Our target was a cyclic nucleotide-binding domain-containing protein from Betaproteobacteria.

Target sequence: MVCYRAPAGAAIIREGEEGDFMVIVLDGLCEIVRRDAGGQPRRLALAGPGKTLGEMSMIDGEPRFASCIAREDTLLAVLDRASLTRIIAEDPPLGIKILMELVLLLSQRLRTASGKLVQHLDGGADAT

Starting antibody Fv, with heavy and light chains each numbered sequentially: VH: EVQLVQSGAEVKKPGASVKVSCKASGFTIADFLIHWVRQRPGQGLEWIGWINQDVGEAMFDPKFQGKARITVDASISTAYLELSRLRSDDTAVYYCSRANFRYWGQGTLVTVSS VL: AVVMTQTPLSLPVTLGQPASISCKSSQSVQFDGGYIDFNWFQQRPGQSPKRLIYLISKRASGVPDRFSGSGSGTDFTLKISRVEAEDLGVYYCWQASEESETFGQGTKLEIK

A model of the two together, with the target as the first chain:
């Protein structure tokens, strides 16, 4: 796992690109942006310390769902798929631990997204 | 040293268009988010939108959607704000700024009058 | 749309005395996980705005420690512990939201 510093305004992850890494925000603030059907960017969320980004593409190989842009100078921890694969092969107990944390993260994200969807359908409010 | 230097004052008639430039030095403009903000006479600050060239398209406040365009020409390190169908209440000082508003241009006065 | 309401709009102060400016948002600006992008700006007469406080309470580089920011949810405050002559100008709050970035209407600091 490697640390990386993104200056304010820099794009860390670009929507539609291939990518085999995820990041964890250690310090700073990012915004998450995705183009709508008309091609216009829309801010989906903010991400601060403790937030993970890009794990879906690292896991499933699909193009990046959204862009991640630093709002402030941001310190990140980077984990790529090759490094995770090597950990699983060379230290299976650690690899299992990391995979369990990712499963817990994705479970929490699914609960949050499902709750926001129900709120959106019920009240008509936009939820992210 | 980071600097944003804007084009000079403009006088326009209602219905015209204007294009304000913001030349960056000390950083690669395409790598950063650039904001545009206006200030009408005697009034406060209004956010217009931003662009990051790596993301591609600009994002706008809803009241400027369809009225404003924001572009970057990285080859000359310059961002642009273009306003169409000008009205007298578009008279304002227009500022560019780099995220997150740490650096500001000096402002460009656009006057719209008959 | 989020509206940022500042109070007071005009604040007469005596040099050396404290000052406090309130900013209230019309709805929560807190994102998932408690993240808020909220700034305070100072604009001296005839100048471009200058960022004073970012991320609610962090002082920007070169900003004196007599300036402090606080707040949560919808209520935010800028405090000046002792007003100095160079503090004359207009103060704006600002926040990011899903659709826009919004400034408050401004508070003019007037020194007697």
């Amino acid at each position: 796992m490697v640390c990386y510093r993104a200056p304010a305004g820099a794009a860390i992850i670009r929507e539609g690109e291939e990518g085999d890494f995820m990041v964890i925000v250690l310090d700073g603030l990012c915004e998450i942006v995705r183009r709508d059907a008309g091609g216009q960017p829309r801010r989906l969320a903010l991400a601060g310390p403790g937030k993970t980004l890009g794990e879906m593409s690292m896991i499933d190989g699909e193009p990046r769902f959204a862009s991640c842009i630093a709002r402030e100078d941001t310190l990140l921890a980077v984990l790529d798929r090759a490094s995770l694969t090597r950990i699983i092969a060379e230290d299976p107990p650690l690899g299992i631990k990391i995979l369990m944390e990712l499963v817990l993260l994705l479970s929490q994200r699914l609960r949050t997204a499902s709750g926001k969807l129900v709120q959106h359908l019920d009240g008509g409010a936009d939820a992210t | 040293e980071v600097q944003l230097v804007q084009s000079g004052a403009e006088v326009k008639k209602p219905g015209a268009s204007v294009k304000v430039s913001c030349k960056a030095s000390g950083f690669t403009i395409a790598d950063f988010l650039i904001h545009w903000v206006r200030q009408r006479p005697g009034q406060g600050l209004e956010w217009i939108g931003w662009i990051n060239q790596d993301v591609g398209e600009a994002m706008f406040d809803p009241k400027f959607q369809g009225k404003a365009r924001i572009t970057v020409d990285a080859s000359i390190s310059t961002a642009y704000l273009e306003l169409s169908r000008l009205r007298s209440d578009d008279t304002a000082v227009y500022y560019c700024s780099r995220a997150n508003f740490r650096y500001w241009g000096q402002g460009t006065l656009v006057t719209v009058s008959s | 749309a989020v509206v940022m309401t500042q109070t007071p709009l005009s604040l007469p102060v005596t040099l050396g005395q404290p000052a406090s400016i309130s900013c209230k948002s019309s709805q929560s600006v807190q994102f998932d996980g408690g993240y808020i992008d909220f700034n305070w700006f100072q604009q001296r007469p005839g100048q471009s705005p200058k960022r004073l406080i970012y991320l609610i309470s962090k002082r920007a580089s070169g900003v004196p420690d007599r300036f402090s920011g606080s707040g949560s949810g919808t209520d935010f405050t800028l405090k000046i512990s002792r007003v100095e002559a160079e503090d004359l100008g207009v103060y704006y709050c600002w926040q990011a939201s899903e659709e826009s970035e919004t400034f408050g209407q401004g508070t003019k600091l007037e020194i007697k």

Every structure here was computed, and every verdict on binding is a prediction from a modelled interface, not a measurement.

The first candidate carried light F31->L, in CDR-L1. I'd call it a predicted loser for binding against the reference, meaning the best design so far, which here was the starting antibody. Leucine kept the position hydrophobic but gave up the aromatic ring. Neither version could be placed reliably on the target, so no contacts explained the drop, and F31 stayed.

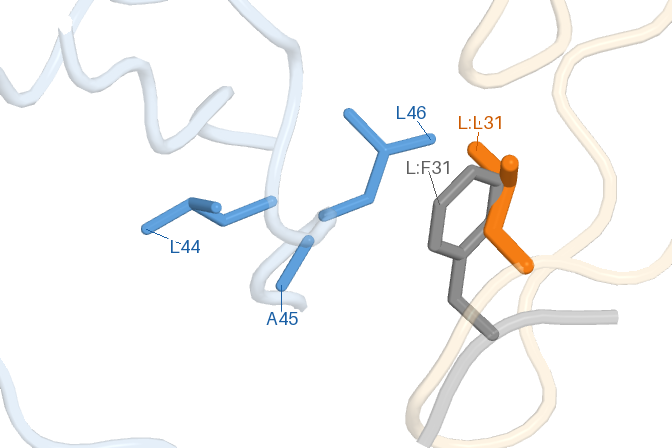
Light F31->L near target L44, A45 and L46, with the old side chain in gray, the new one in orange and target residues in blue. Dashes in these pictures mark polar contacts in a single prediction; a bond that most other predictions lack is treated as absent in the text.

The next candidate combined heavy N52->L and V55->I, in CDR-H2, with light E98->Q, in CDR-L3. Together they strengthened predicted binding, and the antibody now settled into a definite position. Heavy L52 lay against target A11 and I69, a natural setting for leucine. Heavy I55 made a backbone hydrogen bond to target R35, and light Q98 rested against target R43. Since the mutations arrived together, I couldn't credit any one of them. All three went into the new reference.

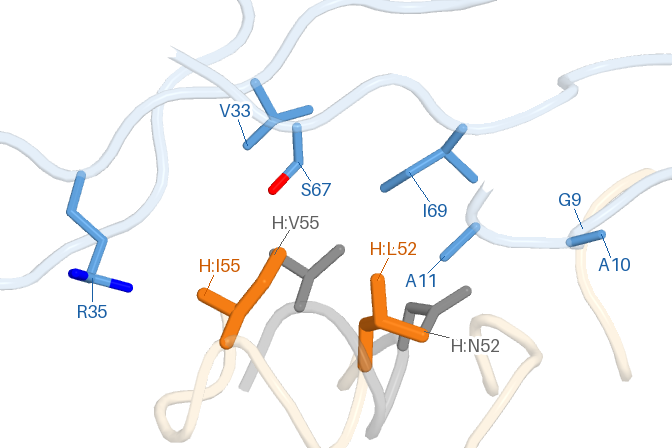
Heavy V55->I and N52->L, with target A11, R35, I69 and their neighbours.

As for heavy N100->Q with light F31->L and Y35->V, the antibody ended up binding far worse in the model. In the reference, heavy N100 in CDR-H3 touched target A8. In CDR-L1, light F31 covered target R43, A45 and L46, and light Y35 covered target L29, L46 and G48. The candidate lost its defined placement altogether. Removing two broad rings from a largely nonpolar patch was a plausible cause, though the longer heavy-chain amide may have contributed. The reference stood.

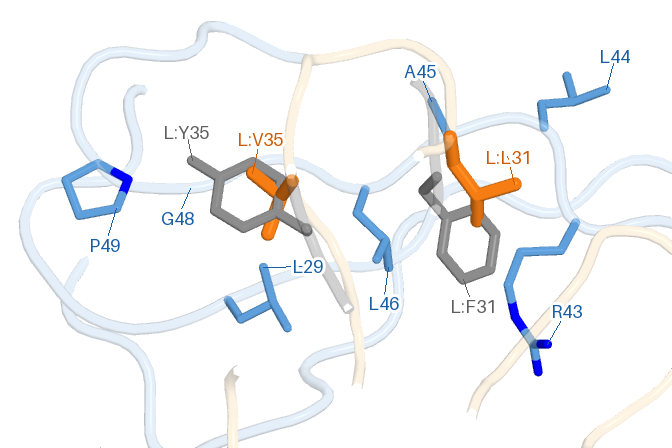
Light F31->L and Y35->V beside target L29, R43, A45, L46 and G48.

Then came light S97->Q, in CDR-L3, which I'd call a loser for predicted binding. The serine had made a backbone hydrogen bond to target R43, and with glutamine the model no longer found a convincing arrangement. Glutamine has the same backbone groups, so that bond alone didn't explain the loss. Perhaps the longer side chain crowded the loop. Serine was retained.

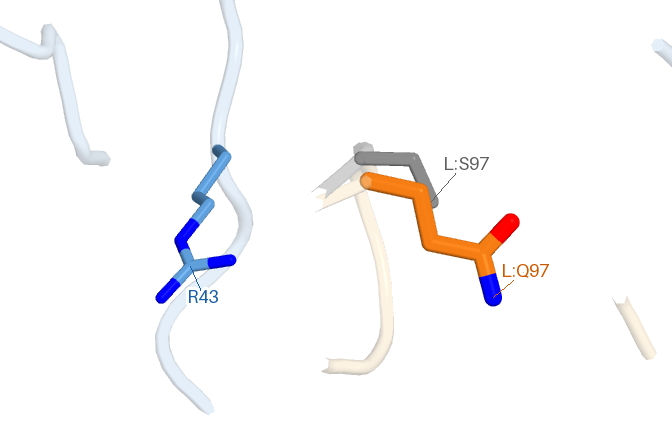
Light S97->Q next to target R43.

Light D37->Y, in CDR-L1, greatly strengthened predicted binding. The aspartate had been in a mixed position, forming a salt bridge with target R71 while sitting near the like charge of target E72. Tyrosine lay against target L29, R71 and E72, and hydrogen-bonded to E72. My reading was that, in this background, a neutral ring with a hydroxyl offered more surface and relieved the repulsion.

The heavy chain shifted too. Its L33 met target G9, its W50 met target I69, and its H35 hydrogen-bonded to target R71. Meanwhile heavy D31 let go of target A11 and R14, and heavy F32 left target A10. The gain may therefore have reflected this wider rearrangement. The candidate became the reference.

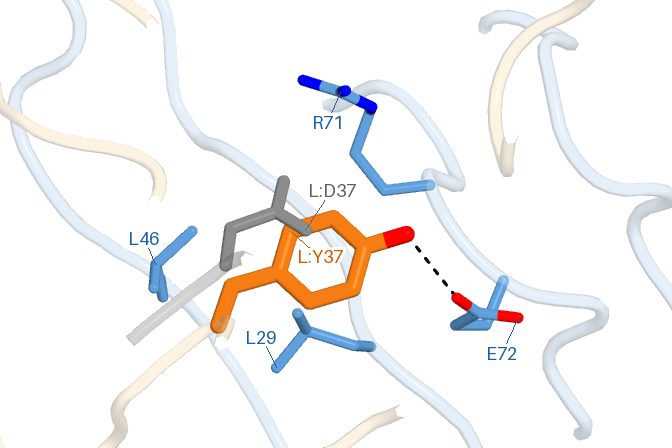
Light D37->Y among target L29, L46, R71 and E72.

With light L55->I, in CDR-L2, the antibody ended up with far worse predicted binding. The leucine had nestled against target L29 and E72, whereas the isoleucine version had no dependable fit. These side chains are isomers, so I suspected shape: isoleucine branches right beside the backbone and may not have suited the same space. Leucine stayed.

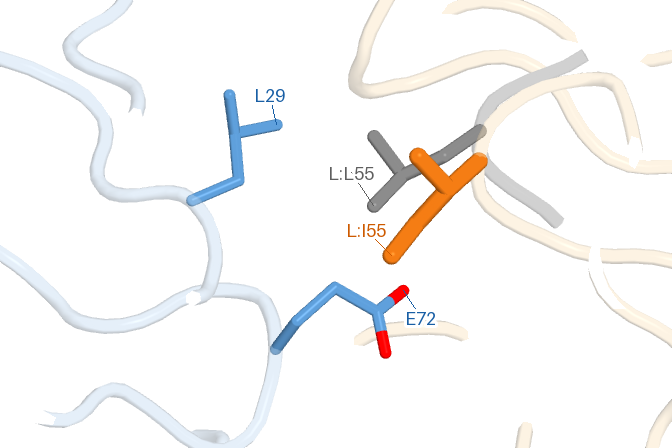
Light L55->I, laid onto the earlier design's pose, with target L29 and E72.

I'd call the next mutation, light Y54->L in the framework, neutral for predicted binding. The tyrosine had leaned on target E72, and leucine made no lasting contact. Light Y35, Y37 and L55 each lost an interaction as well. In exchange, heavy R98 hydrogen-bonded to the backbone of target A8, light Y37 reached target L46, and light A96 met target R43. The changes apparently balanced, and the reference was unchanged.

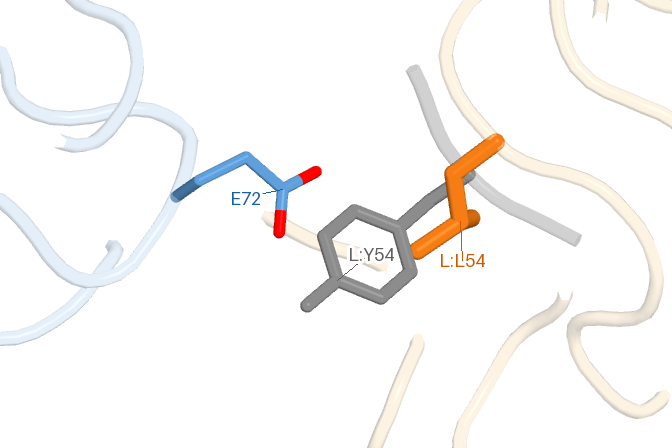
Light Y54->L beside target E72.

Heavy A99->T, in CDR-H3, weakened predicted binding. Alanine had touched target A8 and made a backbone hydrogen bond to target R71. Threonine touched target A8, G9 and R71, but that hydrogen bond disappeared. So did the bond from heavy H35 to target R71, and heavy L33's hold on target G9, including a backbone-to-backbone hydrogen bond. The extra bulk seemed to have wedged apart a close fit, so alanine was kept.

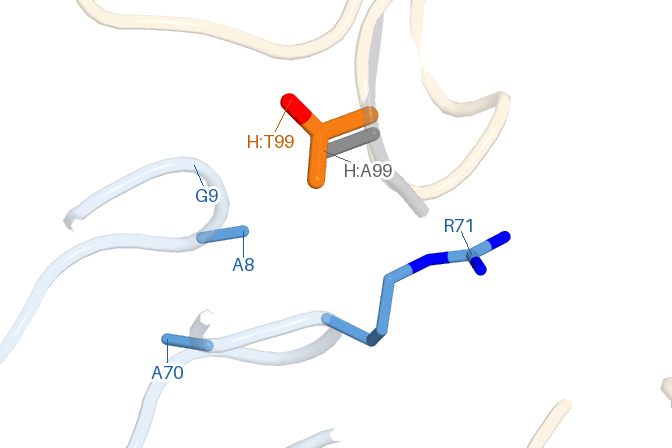
Heavy A99->T with target A8, G9, A70 and R71.

As for light A96->L, in CDR-L3, the antibody ended up binding better in the prediction. Alanine had only grazed target R43, while leucine sat against both R43 and target L46. Here there seemed to be room to fill, and arginine's hydrocarbon stem can make a good partner for leucine. Heavy L33 also gained contact with target R71. The candidate gave up heavy H35's hydrogen bond to target R71, light F31's contact with target L44 and light Y35's with target K51, yet it became the reference.

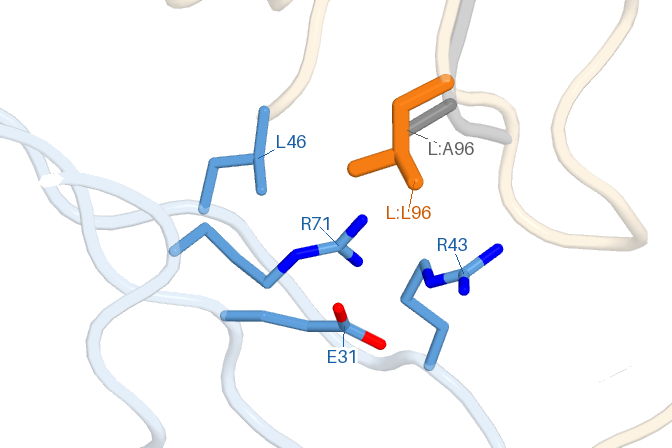
Light A96->L among target E31, R43, L46 and R71.

The following candidate carried heavy F32->E, M59->E and F101->E, one in each heavy CDR. I'd call that set a big loser for predicted binding. Heavy F32 had covered target P7, A8 and G9. Heavy M59 had stretched along target V33, P41, R42 and R43, while heavy F101 just brushed target R71. With the glutamates, no reliable complex emerged. Burying charges is costly, and nearby arginines apparently didn't make up for the lost hydrophobic contact, although I couldn't say which mutation mattered most. None was kept.

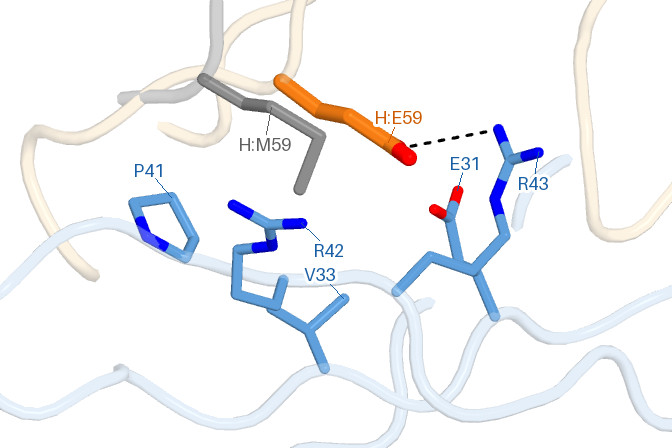
Heavy M59->E beside target E31, V33, P41, R42 and R43.

Light A60->D, in CDR-L2, left predicted binding about where it was. Neither residue kept contact with the target, so the added charge presumably had nothing there to attract or repel. The reference remained.

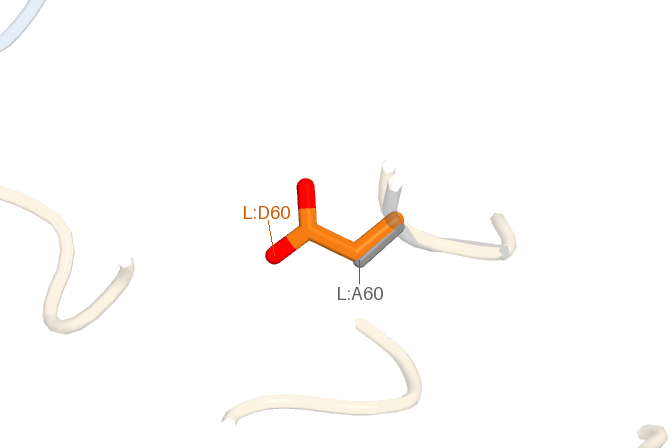
Light A60->D, with no target residue close enough to draw.

With light Q30->V, in CDR-L1, the antibody was expected to bind about as well as before. This position stayed clear of the target in both forms. Elsewhere, light Y35 and E101 picked up contacts with target K51 and R43, respectively, while heavy L33 lost target R71 and heavy L52 lost target A11. With no net benefit, the mutation wasn't carried forward.

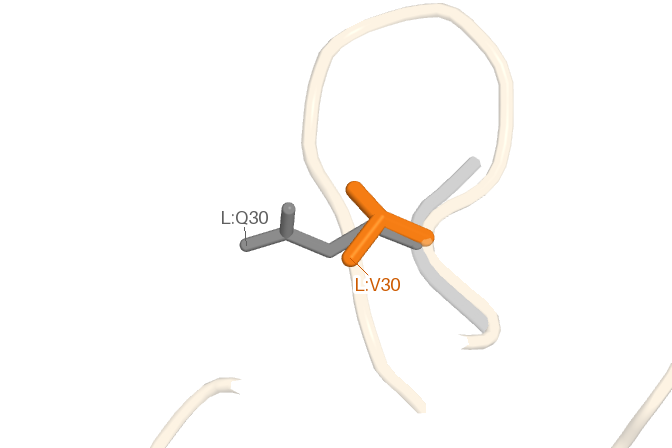
Light Q30->V, with no target residue within drawing range.

Next were heavy E57->L and R102->D, together with light A60->D, and I'd call them neutral for predicted binding. Heavy E57, in CDR-H2, had formed a salt bridge with target R35 but also sat near the negative target E15. Leucine exchanged both effects for nonpolar contact with target V33, R35 and P41, while heavy M59 lost touch with target R42. It looked like an even trade, as the other two positions didn't engage the target before or after. The reference held.

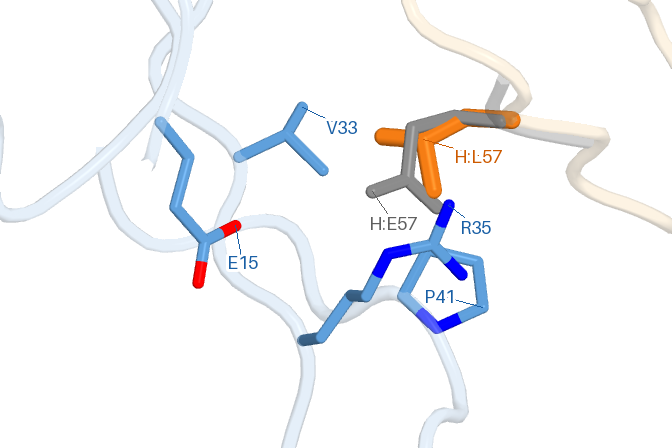
Heavy E57->L with target E15, V33, R35 and P41.

Light V29->L, in CDR-L1, left modelled binding essentially unchanged. Neither side chain held on to the target, but the interface adjusted. Heavy W50 gained contact with target E31 and V33, including a hydrogen bond to E31, while light F31 slipped off target A45 and light Y35 off target L46 and A47. One chain seemed to gain what the other lost, and valine stayed.

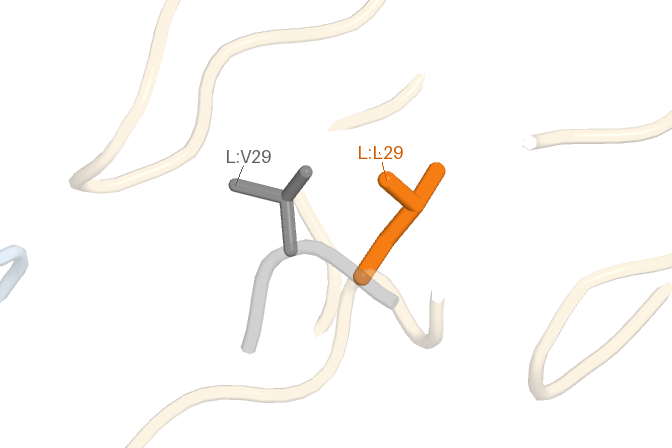
Light V29->L, with no target residue near enough to appear.

As for heavy R102->D on its own, in CDR-H3, predicted binding ended up much as before. Even a full charge reversal mattered little, probably because neither residue had a steady partner on the target. Nearby, heavy N100 gained some contact with target E72, but the reference wasn't displaced.

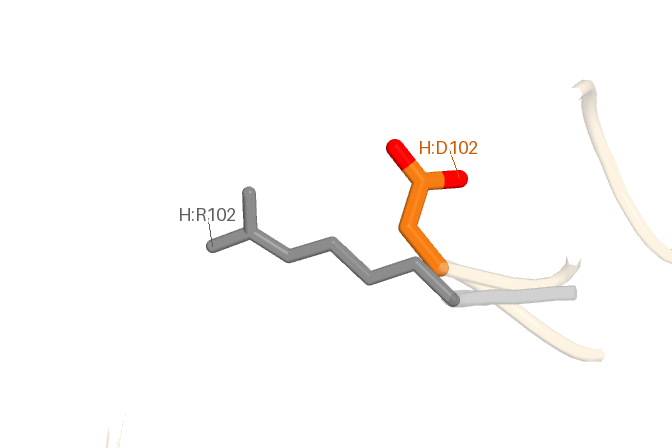
Heavy R102->D, with no target residue close enough to show.

Another candidate joined heavy N100->D to light Y37->D and Q98->E. I'd call this combination neutral for predicted binding. Heavy D100 still touched target A8, but swapped a hydrogen bond to target E72 for a place near the like charges of target E72 and D73. Light D37 still touched target L29, but lost tyrosine's packing and hydrogen bonds with target R71 and E72, and faced E72's charge. Light position 98 only skimmed the target either way.

Heavy W50 gained target E31, light Y35 gained target K51, and heavy L33 lost target R71, but those shifts didn't really explain why the result held up. Evidently the tyrosine that had helped so much earlier wasn't indispensable in this setting. The reference was retained.

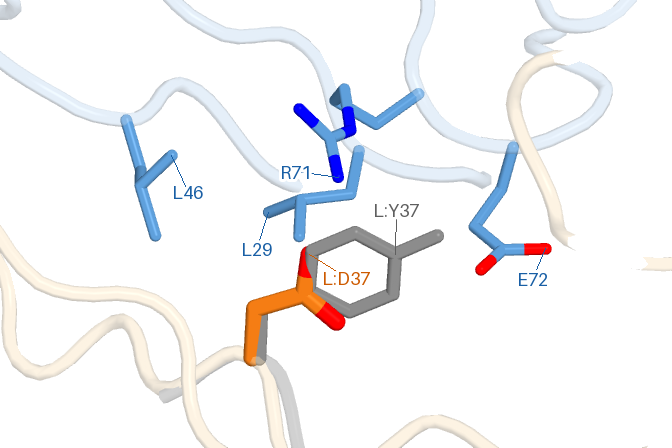
Light Y37->D among target L29, L46, R71 and E72.

Heavy L52->N, restoring the original CDR-H2 residue, left predicted binding about the same. Leucine's contacts with target A11 and I69 gave way to a hydrogen bond from asparagine to the backbone of target G9. Heavy H35 regained its bond to target R71, heavy W50 met target V33, and heavy I55 met target S67, while heavy L33 lost target R71. The site seemed to accept either a nonpolar or a polar solution, and leucine stayed.

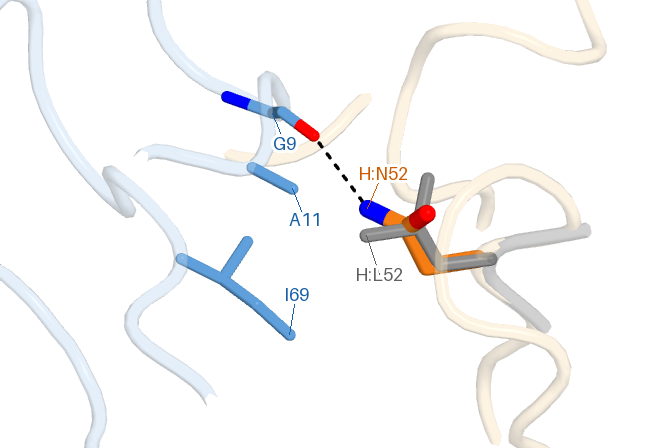
Heavy L52->N beside target G9, A11 and I69.

The best design overall was thus the reference established by light A96->L. It carried heavy N52->L and V55->I, plus light D37->Y, A96->L and E98->Q. It had a confidently modelled interface and was predicted to bind far better than the start.

Final sequence: VH: EVQLVQSGAEVKKPGASVKVSCKASGFTIADFLIHWVRQRPGQGLEWIGWILQDIGEAMFDPKFQGKARITVDASISTAYLELSRLRSDDTAVYYCSRANFRYWGQGTLVTVSS VL: AVVMTQTPLSLPVTLGQPASISCKSSQSVQFDGGYIYFNWFQQRPGQSPKRLIYLISKRASGVPDRFSGSGSGTDFTLKISRVEAEDLGVYYCWQLSQESETFGQGTKLEIK

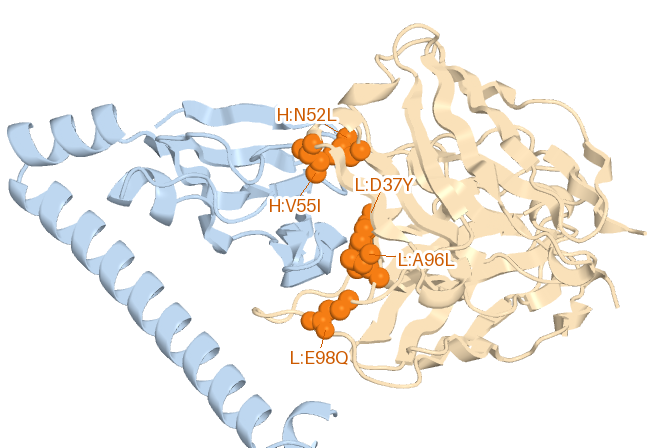
The whole final complex, with the target in pale blue, the antibody in pale orange and side chains that differ from the start as orange spheres.

So what did this target want? The predictions favored hydrophobic cover for the surface around target L29, R43 and L46, with leucine at light 55 and 96 and, less certainly, rings at light 31 and 35. Tyrosine at light 37 suited target R71 and E72, though aspartate was later tolerated alongside other mutations. On the heavy chain, F32 and L33 covered the target's P7 to G9 loop, W50 and I55 met target I69, and M59 lay along target P41 to R43.

Salt bridges completed the modelled interface: heavy D54 with target R14, heavy E57 with target R35, light D32 with target K116, light R51 with target E72, light K58 with target D27, and light E101 with target R43 and R71. Only the one at heavy 57 was probed, and it appeared replaceable.

The predictions favored keeping heavy 99 and light 97 small. They argued against isoleucine at light 55, against shrinking both CDR-L1 rings at 31 and 35 along with lengthening heavy 100, and against putting glutamates at heavy 32, 59 and 101 together. Heavy 52 and light 54 were more forgiving, and the mutations tried away from the target, at light 29, 30 and 60 and heavy 102, offered no predicted gain.